# Designing a minibinder for a cupin domain

The starting design is a 69-residue minibinder with three helices. Helix 1 lies along loops of the target, while helices 2 and 3 meet its strands and neighbouring loops. The target is a cupin domain-containing protein from Sphingomonadaceae.

Target sequence: MSDIVKAKQEGRGFYSNVRDPHLKWSKRGLNARTCTISLGPDGDQDAPVAAIIWLNSGPGDPLRGRHSHSCDAINLVVEGGMYMDGIWLRPGQAKIVPADTNYGDATVTGEGCIFLEIFGDHHGARPVYDEPEEMAYWNEVHGNVLDR

Starting design: MKYKELRLEIKELLQIVMAGEPSEEEFEEILDELVELEIELIKKGGNYSEQSVENFREFVREEYEKFKR

This is the structural model for those sequences.
């Protein structure tokens, strides 16, 4: 039982940070990991969800391709940075993306990037990539991050 | 150039800038090529502006400068 679930059951807050070693991370390919935080009842696919995403720099596989989500999302950079769509995001800066808006082609800074992403619902958190090969790759390596 | 080819070429050149330790002369040549490719890419995505190009140039230059210090 995660500390977040226990806190919810006890009616209290859970306090953490993006580098807390007790966060549950899903390994994602060579250069990424994700901590998914459900914000509603377990299994409620209409409830919002948050993800702390940790991208390492490198030639590997942060998925860089163009994609969309079926819900609104916000991406707040916490550490490092990324460039996409003509914008360089630094710590404290955010990209707000409406539902069904295509974005991507991201480059991560040399020190990597840690960001918080909040999706309007669990259904929309699953990305739809323009390229079928990237969609297949996401399903293979990231498809279980939302099963919680 | 097709979208997937653009992405691959940009990725390869960024890897050289960020990990390959090019000389100042090599870097400026790579940056010029990167900017040309990025303009084509962001036009396909509808994000082209003079400011977008300046943002990209600043980003790439800052990444190059990090390993010199």
């Amino acid at each position: 039982m995660s500390d977040i679930v226990k806190a919810k059951q006890e009616g209290r807050g859970f306090y953490s940070n993006v580098r807390d070693p007790h966060l549950k991370w899903s390994k994602r390919g060579l250069n990424a990991r994700t901590c998914t935080i459900s914000l509603g009842p377990d299994g409620d696919q209409d409830a919002p969800v948050a993800a702390i995403i940790w991208l390492n720099s490198g030639p590997g596989d942060p998925l860089r391709g163009r994609h969309s989500h079926s819900c609104d999302a916000i991406n707040l950079v916490v550490e490092g940075g990324m460039y996409m769509d003509g914008i360089w995001l630094r710590p404290g800066q955010a990209k707000i993306v409406p539902a069904d808006t295509n974005y991507g082609d991201a480059t991560v800074t040399g020190e990597g990037c840690i960001f918080l992403e909040i999706f309007g619902d669990h259904h929309g958190a699953r990305p739809v990539y323009d390229e079928p090969e990237e969609m297949a790759y996401w399903n293979e390596v990231h498809g279980n991050v939302l099963d919680r | 150039m097709k979208y997937k080819e653009l992405r691959l070429e940009i990725k390869e050149l960024l890897q050289i800038v960020m990990a390959g330790e090019p000389s100042e002369e090599e870097f400026e040549e790579i940056l010029d090529e990167l900017v040309e490719l990025e303009i084509e890419l962001i036009k396909k995505g509808g994000n082209y502006s003079e400011q977008s190009v300046e943002n990209f140039r600043e980003f790439v230059r800052e990444e190059y400068e990090k390993f010199k210090r």

All structures and binding outcomes here are computer predictions, not measurements. Each variant carries substitutions in the binder and is compared with the parent sequence, the best design up to that point.

## Around the binder's three helices

Problem: Val60, in helix 3, has no steady contact with the target. What does V60A do?

Solution: The model finds the variant less likely to bind. Ala60 makes no steady contact either, but binder Leu41 and Ser52 lose theirs while helix 1 gains others. Valine may help support the binder's own fold.

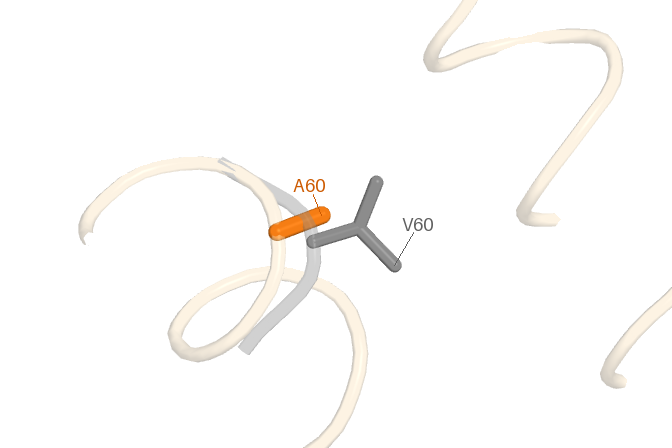
V60A, with no target residue near enough to draw; close-ups show old side chains in gray, new ones in orange and target residues in blue. Throughout, dashed lines are the polar contacts of just the one model drawn; the text follows the consensus of the predictions, so the two can differ.

Problem: Leu41, in helix 2, packs against target Asp105. How does L41W fare?

Solution: Binding becomes far less likely, by the model, which cannot place the variant confidently. Tryptophan's double ring may be too bulky here.

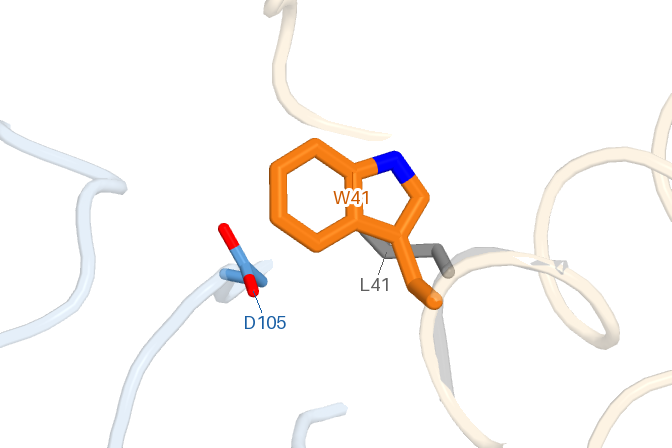
L41W overlaid on the parent's pose, beside target Asp105.

Problem: Glu63, in helix 3, touches target Thr109 and hydrogen-bonds to the Gly110 backbone, close to the like-charged Glu111. What follows from E63R?

Solution: The variant is predicted to be much less likely to bind, and its pose is uncertain. The backbone hydrogen bond probably matters more than relieving the charge repulsion.

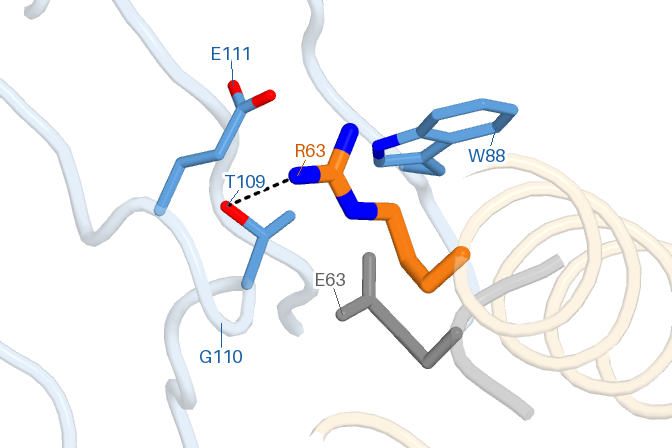
E63R with target Trp88, Thr109, Gly110 and Glu111.

Problem: Lys4, in helix 1, touches target Glu131 and forms a salt bridge with Glu133. Ser52, in helix 3, rests on target Gly86. What do K4R and S52T do together?

Solution: They lower the modelled likelihood of binding. Arg4 turns to target Leu63 and Glu134, while Thr52 stays on Gly86. Helix 2 loses packing against target Tyr83 and Asp105, suggesting a shifted fit that cannot be pinned on either substitution.

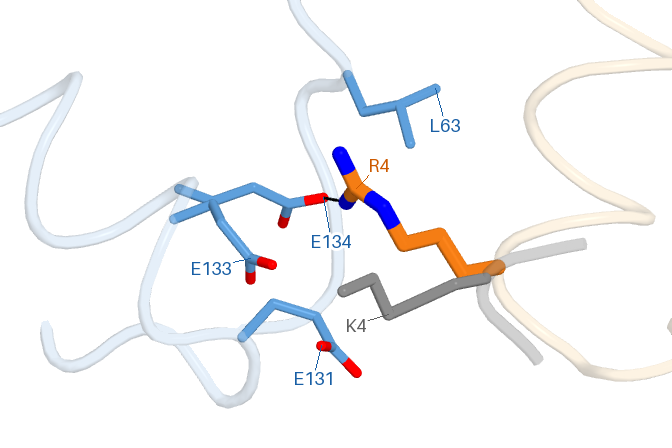
K4R with target Leu63, Glu131, Glu133 and Glu134.

## The face of helix 3

Problem: Phe59 lies against target Tyr83, Trp88, Thr107 and Thr109. What is the effect of F59L?

Solution: By the model, the variant is far less likely to bind, and no reliable pose emerges. Leucine is also hydrophobic, but probably cannot fill this patch as the flat ring does.

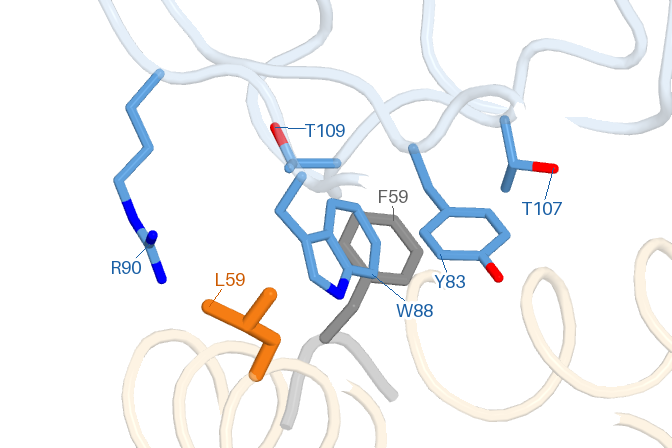
F59L among target Tyr83, Trp88, Thr107 and Thr109.

Problem: Phe56 packs against target Tyr83. How does F56S compare?

Solution: The predicted chance of binding falls sharply, leaving no dependable placement. A small polar serine presumably removes nonpolar cover from the tyrosine and may also loosen the binder's core.

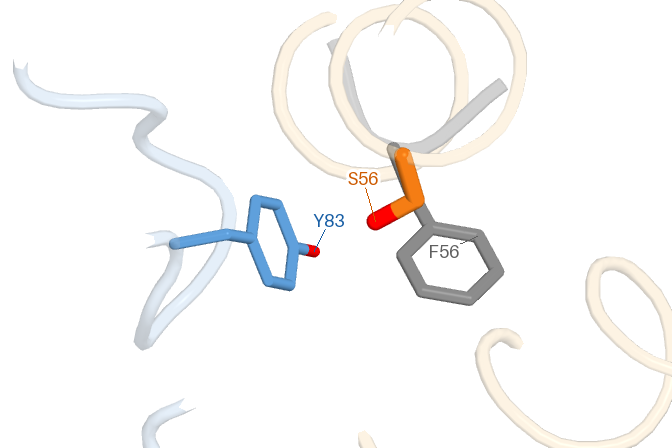
F56S superimposed on the parent's pose, near target Tyr83.

Problem: Lys66 forms a salt bridge with target Glu111. What happens with K66Q?

Solution: The model rates binding much less likely and settles on no clear pose. Neutral glutamine cannot form the salt bridge, which may also offset the repulsion between binder Glu63 and target Glu111.

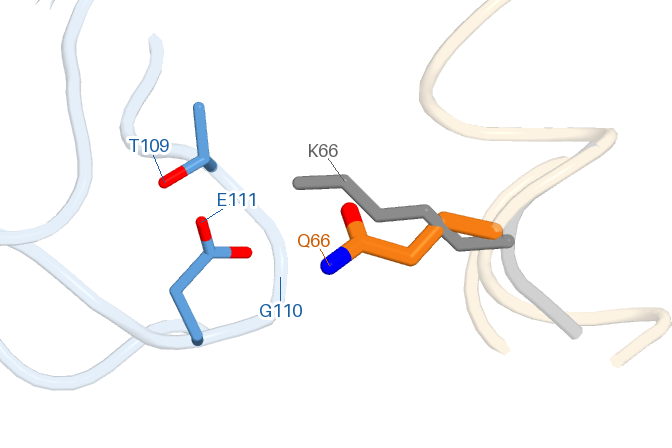
K66Q laid onto the parent's pose, with target Thr109, Gly110 and Glu111.

## Helix 2 and the surrounding contacts

Problem: Leu41 sits against target Asp105. What does L41Y bring?

Solution: This variant is more likely to bind, by the model, and becomes the parent sequence. Tyr41 keeps the packing and hydrogen-bonds to target Arg66 and Asp105. Binder Lys11 gains a salt bridge to Asp105, while binder Tyr3 moves its hydrogen bond from Asp105 to Arg66. A single ring tipped with a hydroxyl seems to suit this charged site better than tryptophan's bulk.

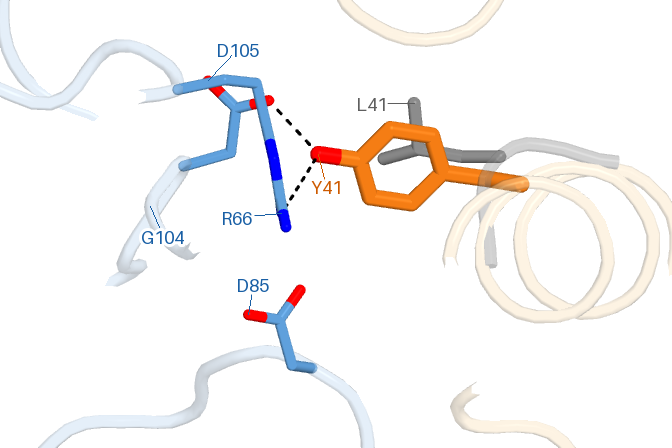
L41Y with target Arg66, Asp85, Gly104 and Asp105.

Problem: Met18, in helix 1, touches target Gly58 and Thr109. How does M18W fare?

Solution: It leaves the design far less likely to bind in the model, with its position unresolved. Flexible methionine can probably fit between these loops where a rigid indole cannot.

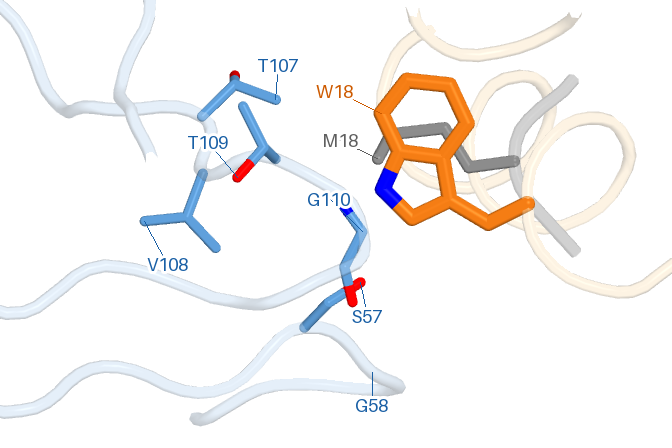
M18W near target Gly58, Thr107, Thr109 and Gly110.

Problem: Glu62, in helix 3, lies against target Trp88. What does E62L change?

Solution: Binding is predicted to be less likely. Leu62 still touches Trp88, but binder Arg7 loses its salt bridge to target Asp105, and binder Asn47 its packing on target Asp85. The local contacts do not explain the decline.

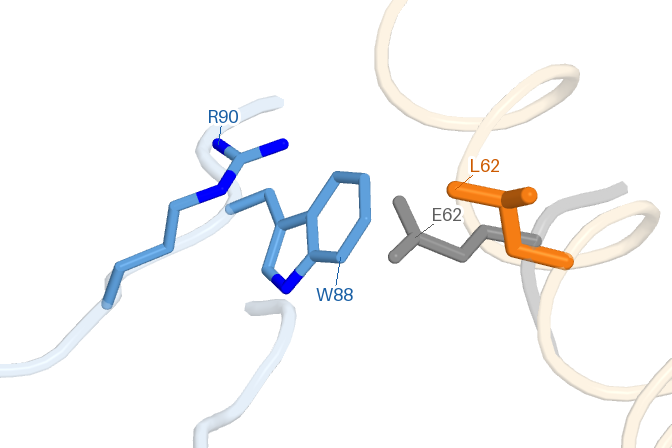
E62L beside target Trp88 and Arg90.

Problem: Ile42, in helix 2, packs against target Asp85. What is the result of I42L?

Solution: The model judges the variant more likely to bind, so it is the new parent sequence. Leu42 touches the same residue, and the contacts offer no explanation. Leucine's greater preference for helices may contribute.

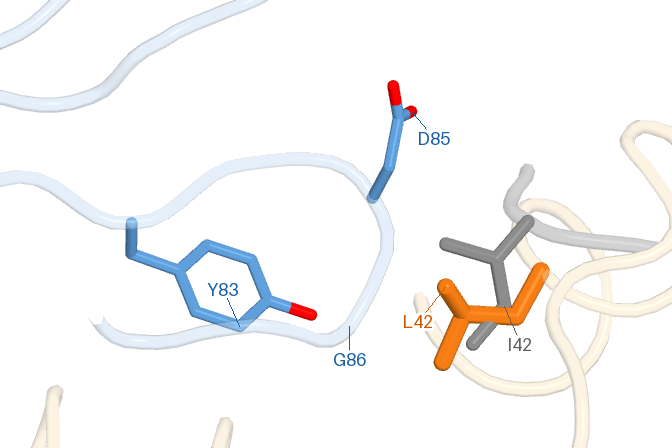
I42L with target Tyr83, Asp85 and Gly86.

## The aromatic patch and the charged loops

Problem: Phe56 and Phe59 both meet target Tyr83, and Phe59 also reaches Trp88, Thr107 and Thr109. What comes of F56Q with F59Y?

Solution: The pair makes modelled binding far less likely, and the pose becomes unreliable. Both add polarity to a largely nonpolar contact, though their separate effects are unknown.

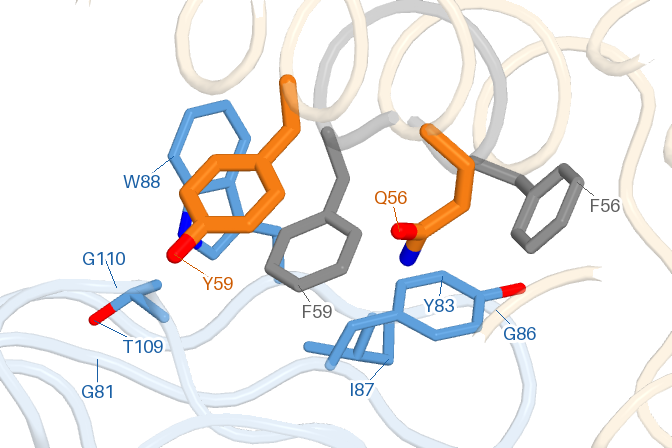
F56Q and F59Y overlaid on the parent's pose, near target Tyr83, Trp88 and Thr109.

Problem: In helix 1, Tyr3 touches target Arg66, while Lys11 touches target Pro59 and forms a salt bridge with Asp105. What do Y3R and K11N do together?

Solution: By the model, the variant is more likely to bind, and both substitutions are carried forward. Arg3 packs against Arg66 despite their like charges, and Asn11 stays on Pro59. The salt bridges from binder positions 7 and 11 to Asp105 disappear. These contacts do not account for the gain, and neither substitution can take sole credit.

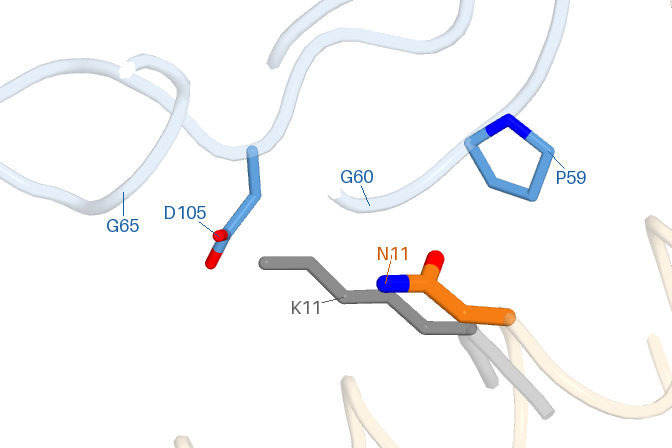
K11N with target Pro59, Gly60, Gly65 and Asp105.

Problem: Glu63 still touches target Thr109 and bonds to the Gly110 backbone, near Glu111. How does E63K perform?

Solution: The predicted likelihood of binding drops steeply, with no trustworthy pose. Like arginine, lysine cannot accept a hydrogen bond through its side chain, which may explain both results.

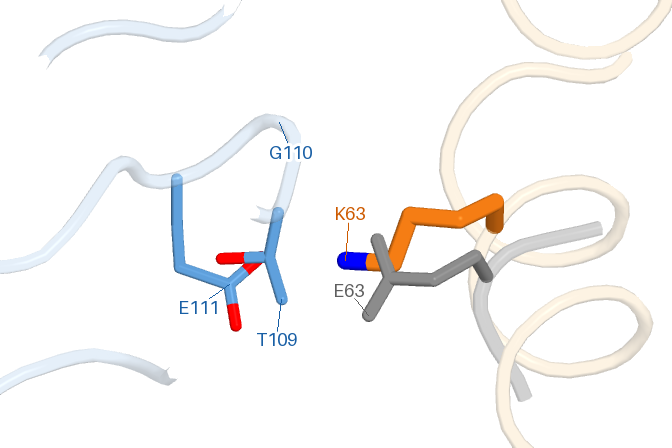
E63K beside target Thr109, Gly110 and Glu111.

## The edges held by helices 2 and 1

Problem: Tyr41 hydrogen-bonds to target Arg66 and Asp105, and Leu42 rests on target Asp85. What follows from Y41H with L42R?

Solution: The model considers this variant much less likely to bind. Arg42 gains a salt bridge to Asp85, and others form elsewhere. His41 still touches Asp105 but loses the hydrogen bonds, perhaps because it is too short, and helix 1 sheds some packing. The new charge pairs apparently do not compensate, though either substitution could be responsible.

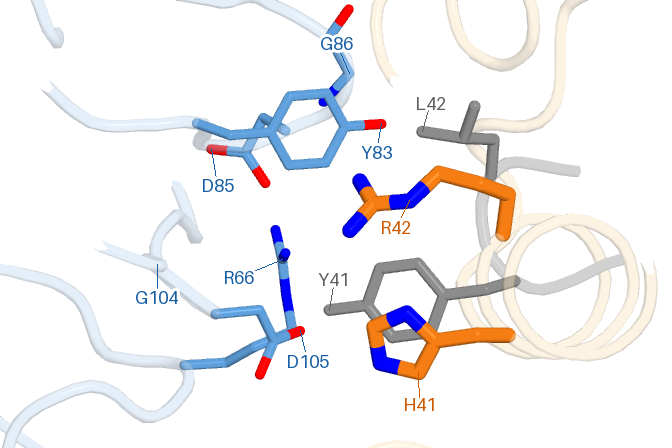
Y41H and L42R with target Arg66, Asp85 and Asp105.

Problem: Glu38, in helix 2, packs against and hydrogen-bonds to target Tyr83, while Leu42 touches target Asp85. What do E38A and L42A do together?

Solution: Binding is far less likely, by the model, and the variant cannot be docked with confidence. Alanines are probably too short to keep these contacts, but which loss matters more is unclear.

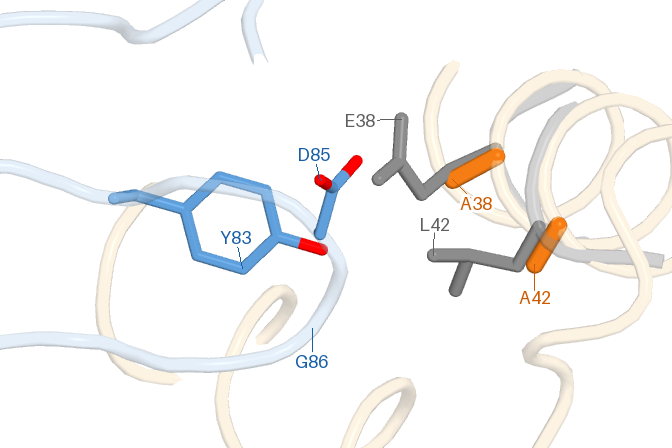
E38A and L42A placed on the parent's pose, with target Tyr83, Asp85 and Gly86.

Problem: Arg3 lies against the like-charged target Arg66. What does R3I do?

Solution: The variant is about as likely to bind in the model, and the parent sequence is kept. Ile3 only grazes Arg66, so this contact appears dispensable.

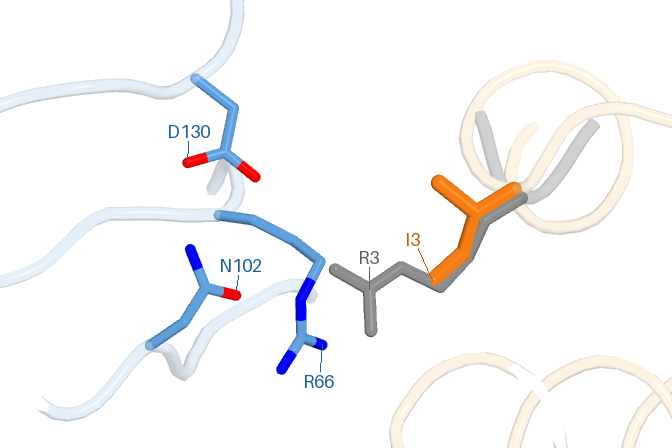
R3I near target Arg66, Asn102 and Asp130.

Problem: Arg3 meets target Arg66, and Leu14, also in helix 1, touches target Pro59 and Thr107. How do R3Y and L14I fare together?

Solution: They make predicted binding less likely. Tyr3 hydrogen-bonds to Arg66 and Ile14 keeps leucine's partners, but binder Met18 loses target Thr107 and Thr109. Isoleucine's branching may nudge the helix, although the return of tyrosine could also contribute.

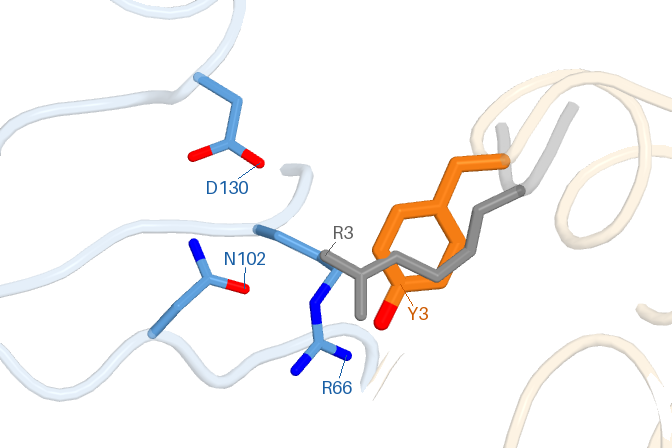
R3Y near target Arg66, Asn102 and Asp130.

## What this target wants

The best design carries Y3R, K11N, L41Y and I42L. By the model, it is far more likely to bind than the starting design, and its interface is confidently predicted.

Final design: MKRKELRLEINELLQIVMAGEPSEEEFEEILDELVELEIEYLKKGGNYSEQSVENFREFVREEYEKFKR

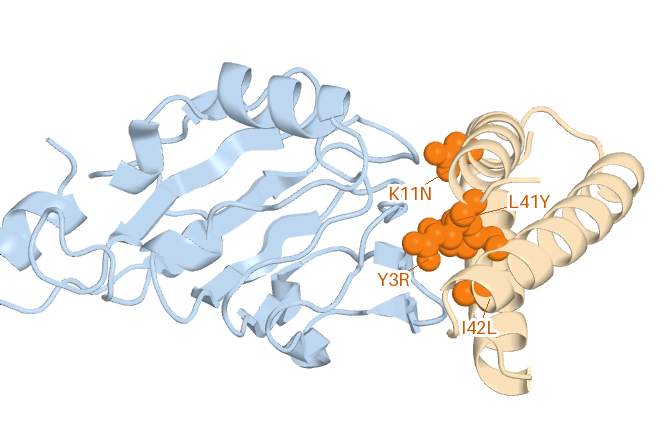
The final complex, with the target pale blue, the binder pale orange and side chains that differ from the start as orange spheres.

The predictions favor binder Phe56 and Phe59 over the target's Tyr83 and Trp88 patch. Along the target's Thr109 to Glu111 loop, they favor binder Glu63 for the backbone hydrogen bond, Lys66 for the salt bridge and a flexible Met18. On helix 2, they favor Tyr41 bonding to target Arg66 and Asp105, and Leu42 against target Asp85. Glu38, bonded to target Tyr83, looks worth keeping, though it is never changed alone. Binder Arg3 and Asn11 are favored as a pair, with isoleucine about equally acceptable at position 3.

The predictions argue against tryptophan at binder positions 18 and 41, positive charge at 63, smaller or polar replacements for the two phenylalanines, and trimming Val60 or swapping Glu62 for leucine. They also caution against adding salt bridges at the expense of existing packing and hydrogen bonds.